Client: What is the target, and where does the binder sit on it?

Consultant: It is a ubiquitin 3 binding protein But2 C-terminal domain-containing protein from Sphaerobolus stellatus, possibly just one domain. The site is a largely nonpolar patch of strands and loops, rich in proline and valine.

Client: These are the sequences, the binder being an 81-residue, three-helix minibinder.

Target: MHFQLSTILSLSILAVSTMASPQFLPGPGVTLSFADGTTEHFPFDTCIPSAEDGLGSTVTFATFSEAVICTLFNQADCDGTVSVPVPFPPIVPVPNPFVAGFIVNSATCSSV

Starting binder: DMEEIIRLLKELLAALEQGNFDKALELFKELAKKFIEMVKKNPEKYGVDIPKVEKYFKQQIKFFKEYLKEKKEEAKKAEQQ

Consultant: All structures and binding effects here are model predictions, so experiments could disagree. Each mutant is compared with the reference, the best design so far.

Client: Is Leu31→Trp + Asp49→Arg a stronger binder than the starting design, or a weaker one?

Consultant: Far weaker, by prediction. In the reference, Leu31 in helix 2 rests on target Pro87, and loop residue Asp49 makes a backbone-to-backbone hydrogen bond with target Gly101. The mutant has no reliable pose. Tryptophan may be too bulky, but the charge reversal could also contribute.

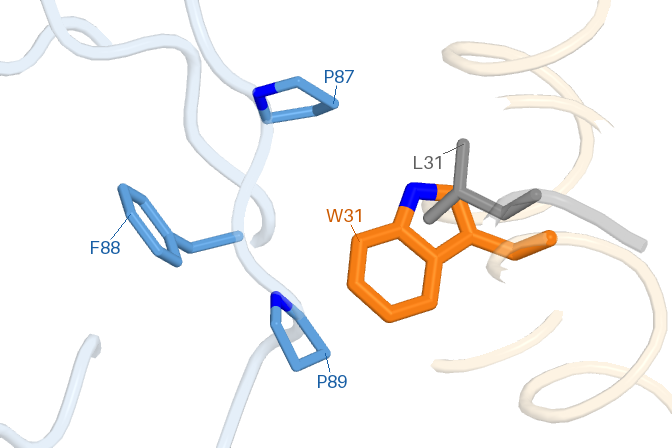
Leu31→Trp near target Pro87, Phe88 and Pro89, with the old side chain gray, the new one orange and target residues blue. Only one of the repeated predictions is pictured each time, with dashes for its possible hydrogen bonds; the text counts only contacts that most of the models share.

Client: Is Tyr67→Ala expected to keep, gain or lose binding?

Consultant: Likely to keep it. Tyr67 in helix 3 covers target Val92 and Pro93. Alanine reaches only Val92, while binder Lys10 picks up target Val112. The ring seems dispensable, but the reference stands.

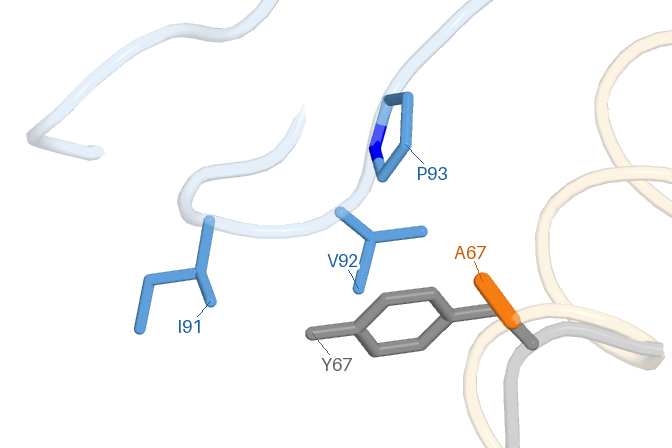
Tyr67→Ala beside target Val92 and Pro93.

Client: With Phe28→Tyr + Lys52→Val + Tyr56→Arg, would the complex be more or less stable?

Consultant: Much more stable in the prediction, making this the new reference. Position 28 in helix 2 still touches target Pro89, and 52 in helix 3 still touches target Gly101. Further along helix 3, Tyr56 lies against target Phe88, Pro95, Pro97 and Ala100 and hydrogen-bonds to the Pro95 backbone. Arginine instead leans on target Val99 and bonds to its backbone. Binder Asp49 also switches its backbone bond from Gly101 to Ala100. That target loop may be held better, though no single mutation can be credited.

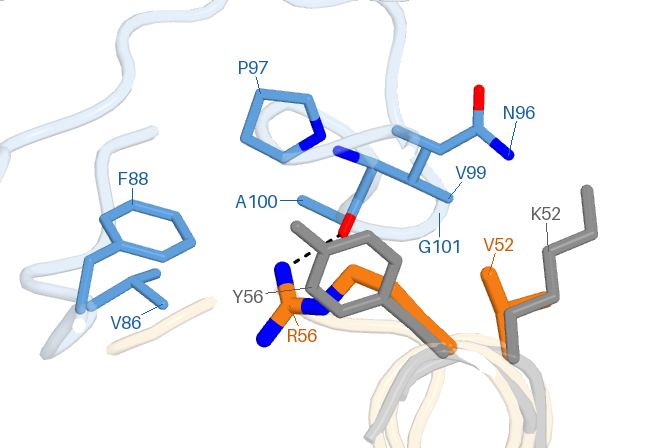
Tyr56→Arg and Lys52→Val with target Phe88, Pro97, Val99, Ala100 and Gly101.

Client: Should Gly47→Leu be considered a gain-of-binding mutant?

Consultant: No, it is predicted to be neutral and is not kept. Either residue at this loop position only grazes target Val82 and Phe102, so the added bulk finds little to cover. Binder Tyr46 also loses target Val84.

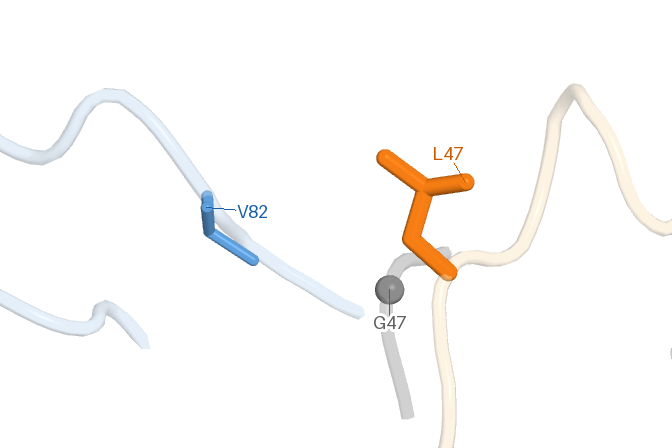
Gly47→Leu near target Val82.

Client: Which describes Ile6→Leu better, stronger or weaker?

Consultant: Weaker, as modelled, so isoleucine stays. Both side chains reach target Ile69 and Val112 from helix 1, although binder Phe64 loses target Pro89. Isoleucine's branching may fit better, but the local contacts do not explain the drop.

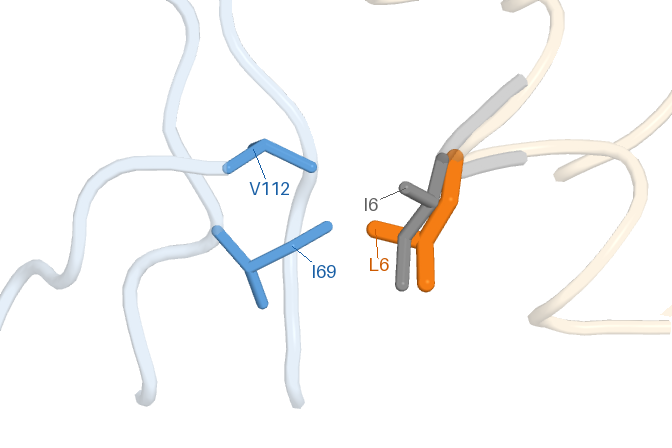
Ile6→Leu against target Ile69 and Val112.

Client: Does Val48→Ile + Phe64→Arg keep, gain or lose binding?

Consultant: It is expected to lose a great deal. Loop residue Val48 touches target Val84, whereas isoleucine finds no lasting partner. In helix 3, Arg64 meets target Pro89 and Val92 as phenylalanine does, but brings a charge to a nonpolar surface. Binder Ile6 also loses target Ile69. Either mutation could be responsible.

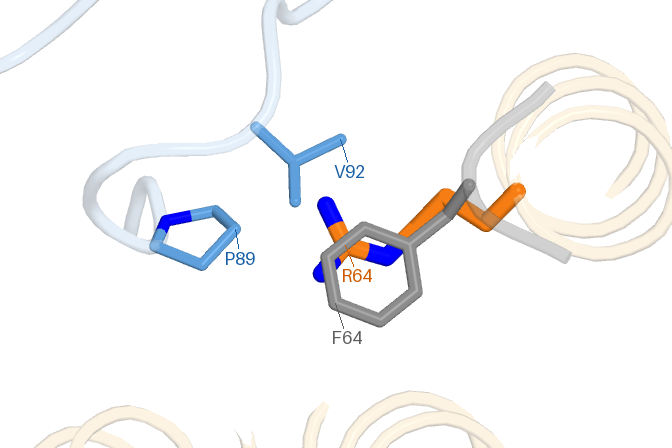
Phe64→Arg beside target Pro89 and Val92.

Client: Would Val52→Glu make the complex more or less stable?

Consultant: Less stable, the model suggests. Valine sits against target Gly101, while glutamate moves to Val99, which offers no countercharge. Binder Tyr46, Val48 and Phe64 lose target Pro85, Val84 and Pro89, respectively. A compact, uncharged side chain probably suits this spot, and valine stays.

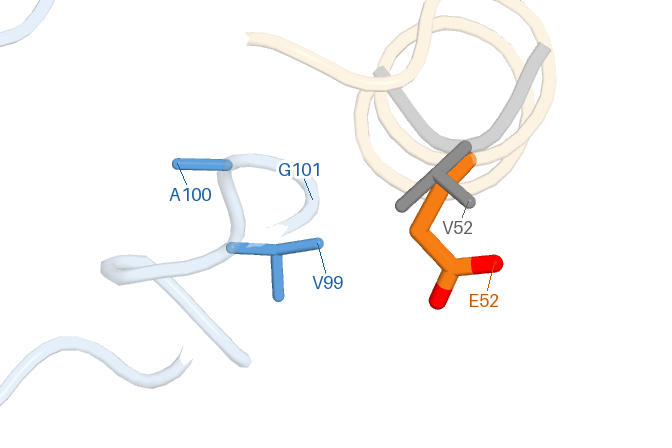
Val52→Glu near target Val99, Ala100 and Gly101.

Client: Does Tyr46→Gln count as a gain of binding?

Consultant: No, predicted binding is about unchanged, as is the reference. This loop tyrosine lies over target Val84 and Pro85, and glutamine holds neither consistently, so those contacts appear to add little.

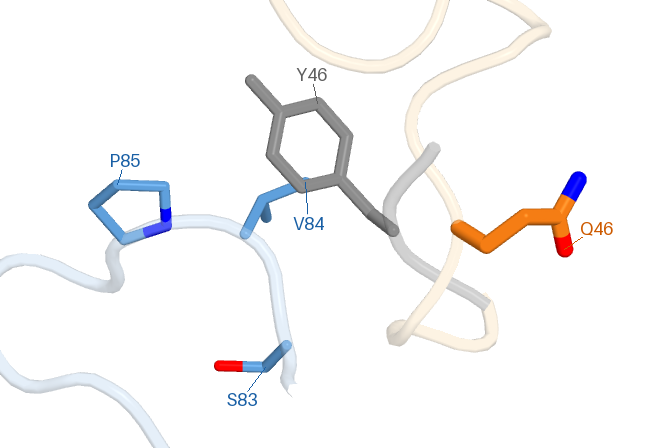
Tyr46→Gln beside target Ser83, Val84 and Pro85.

Client: Is Leu9→Phe + Val48→Phe stronger or weaker than the reference?

Consultant: Much weaker in the model, with no dependable placement on the target. Leu9 in helix 1 nestles among target Ala67, Ile69, Pro87 and Val112, and Val48 meets target Val84. A rigid ring could crowd either position, and this pair cannot tell us which.

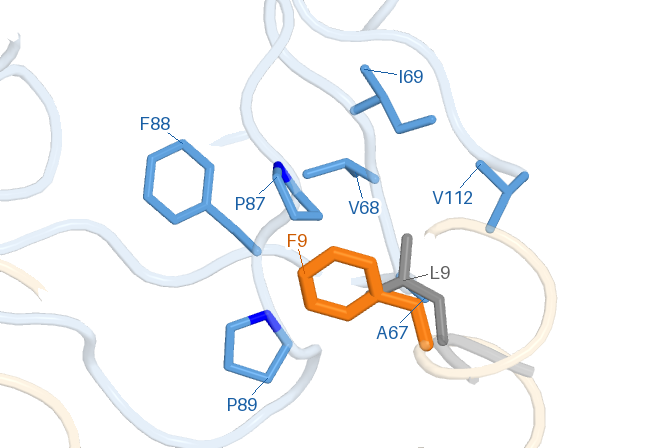
Leu9→Phe, overlaid on the earlier design's pose, among target Ala67, Ile69, Pro87 and Val112.

Client: What is expected of Gly19→Leu: binding kept, gained or lost?

Consultant: Gained, by prediction, and it becomes the reference. Position 19, in the loop after helix 1, has no persistent target contact with either residue, so contacts do not explain this. Replacing a flexible glycine might steady the binder.

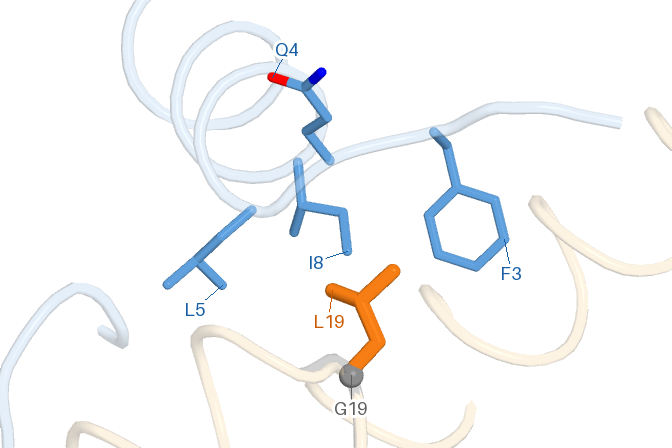
Gly19→Leu, with the old binder overlaid on the new pose, and target Phe3, Gln4, Leu5 and Ile8.

Client: If Leu9→Arg + Glu17→Asn + Arg56→Met went in, would stability rise or fall?

Consultant: Predicted stability falls sharply, and the pose becomes uncertain. Arg9 would put a charge in leucine's nonpolar niche, and Met56 cannot reproduce arginine's side-chain hydrogen bonding near target Val99. Glu17 in helix 1 has no regular target contact to lose. The other two are likelier causes, but neither is tested alone.

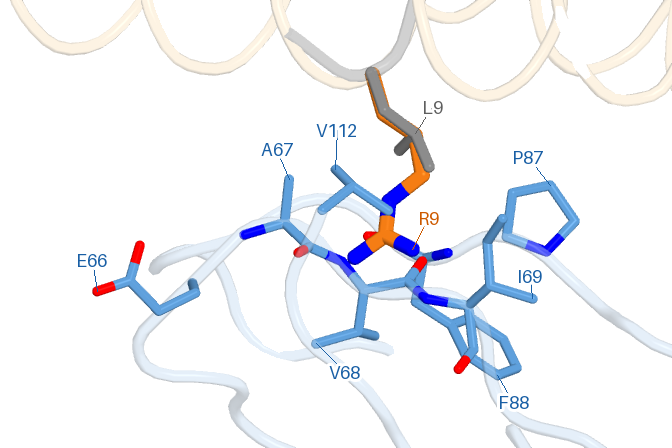
Leu9→Arg, overlaid on the earlier design's pose, near target Ala67, Ile69, Pro87 and Val112.

Client: Is Gln60→Phe + Lys71→Phe a gain-of-binding mutant?

Consultant: No, the computed loss is large, with no trustworthy pose. Both positions are in helix 3. Gln60 touches target Val94 and Pro95 and hydrogen-bonds to the backbone of Pro95 and Asn96, which a phenylalanine side chain cannot do. Lys71 has no settled target contact, so suspicion falls on position 60, without proof.

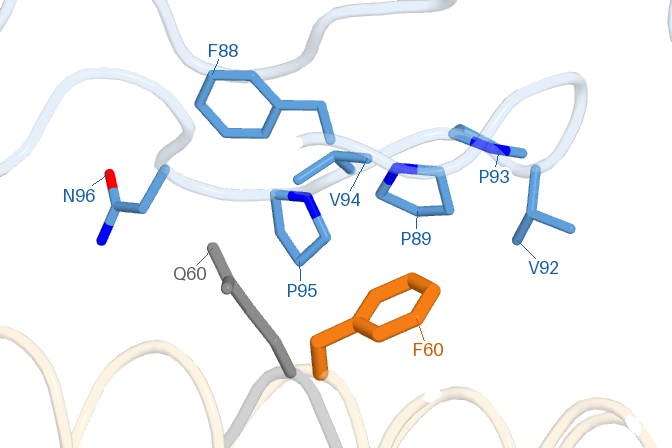
Gln60→Phe near target Val94, Pro95 and Asn96.

Client: Would you call Phe35→Tyr stronger or weaker?

Consultant: Neither; it is predicted to bind equivalently, and phenylalanine stays. From helix 2, Phe35 covers target Val84, Val86 and Pro87. Tyrosine trades Val84 for Pro85 and hydrogen-bonds to the Pro85 backbone. That bond may only repay the cost of taking the hydroxyl out of water.

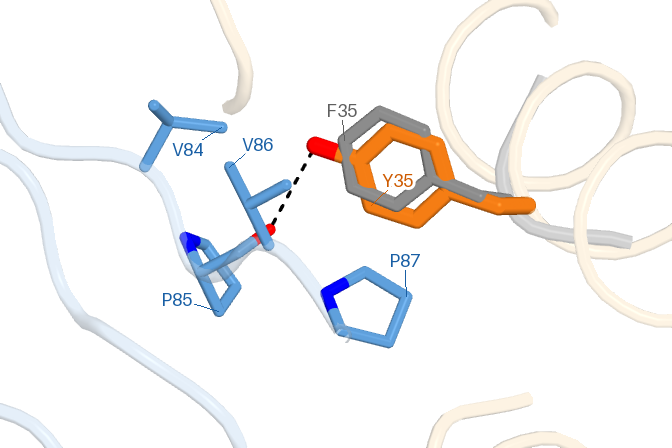
Phe35→Tyr along target Val84, Pro85, Val86 and Pro87.

Client: Should Lys71→Leu keep, gain or lose binding?

Consultant: It is expected to keep it, leaving the reference in place. Neither side chain engages the target consistently. Losing this lysine seems harmless, which strengthens the suspicion about Gln60→Phe, although leucine is not phenylalanine.

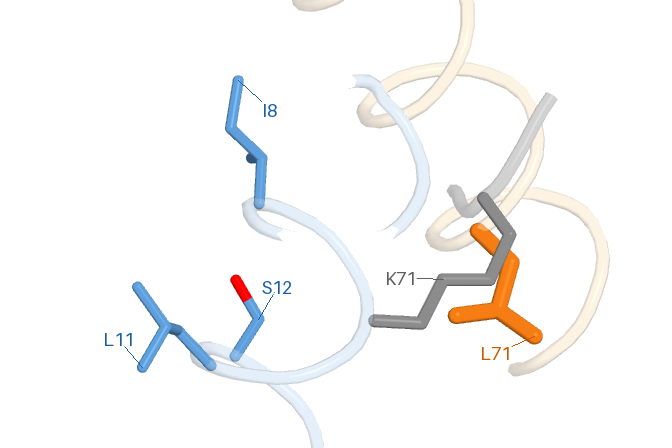
Lys71→Leu with target Ile8, Leu11 and Ser12.

Client: Is the complex more or less stable with Phe63→Asn?

Consultant: Far less stable, as predicted, and no convincing pose emerges. Phe63 in helix 3 spans target Phe61, Pro93 and Pro95. Aromatic faces stack well against proline rings, and small, polar asparagine presumably cannot replace that surface. As a lone mutation, this points directly to position 63.

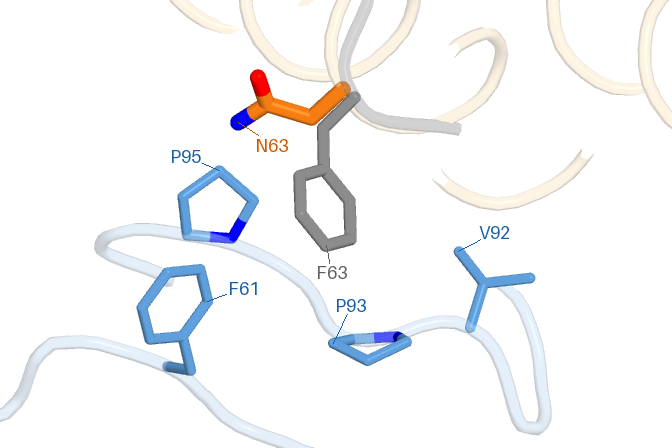
Phe63→Asn among target Phe61, Pro93 and Pro95.

Client: Should Leu13→Ala + Glu70→Lys be considered a gain of binding?

Consultant: Yes, a predicted gain, and it becomes the reference. Ala13 in helix 1 keeps leucine's contact with target Pro90, while position 70 in helix 3 holds no target residue before or after. A smaller side chain or the shift in charge might help, but the contacts do not settle it.

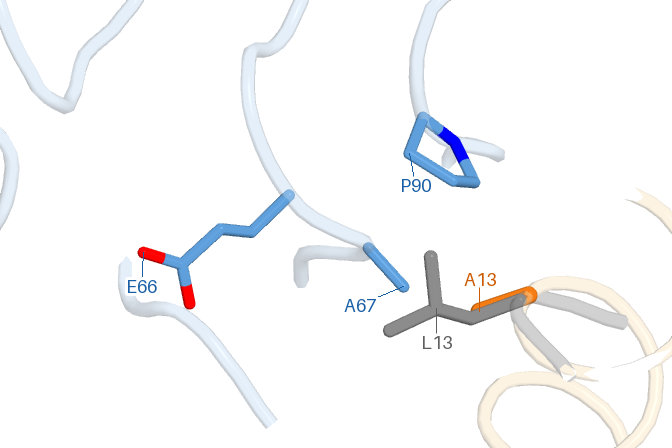
Leu13→Ala near target Glu66, Ala67 and Pro90.

Client: Which design comes out best overall?

Consultant: That one, carrying Leu13→Ala + Gly19→Leu + Phe28→Tyr + Lys52→Val + Tyr56→Arg + Glu70→Lys. It is predicted to bind far better than the start, with a confidently modelled interface.

Final binder: DMEEIIRLLKELAAALEQLNFDKALELYKELAKKFIEMVKKNPEKYGVDIPVVEKRFKQQIKFFKEYLKKKKEEAKKAEQQ

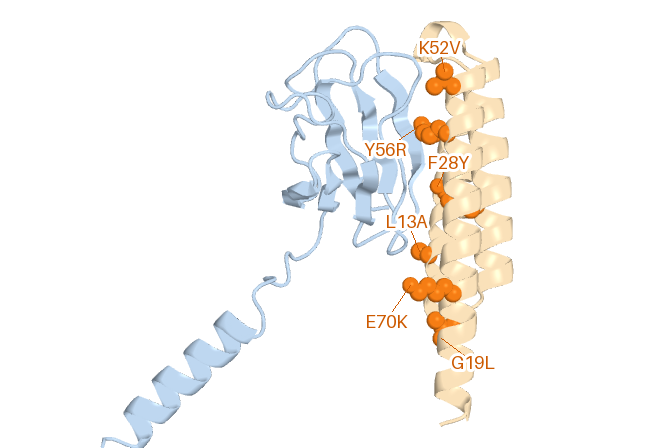
The final complex, with the target pale blue, the binder pale orange and side chains that differ from the start as orange spheres.

Client: What does this target want from a binder?

Consultant: The predictions favor well-fitted nonpolar side chains, plus hydrogen bonds to the target's loop backbone. The clearest single-mutation evidence supports binder Phe63 over target Phe61, Pro93 and Pro95, Ile6 against Ile69 and Val112, and Val52 beside Gly101. Combined mutations suggest keeping binder Leu9 and Leu31 around target Pro87, Val48 on Val84, and Phe64 on Pro89 and Val92, with Gln60 bonding to the Pro95 and Asn96 backbone and Arg56 to that of Val99.

Binder positions 46, 47, 67 and 71 tolerate the substitutions tried, 35 accepts phenylalanine or tyrosine, and leucine is favored over glycine at 19. The predictions discourage asparagine at 63 and glutamate at 52 and, less certainly, charges at 9 or 64 and bulky rings at 9, 31, 48 or 60.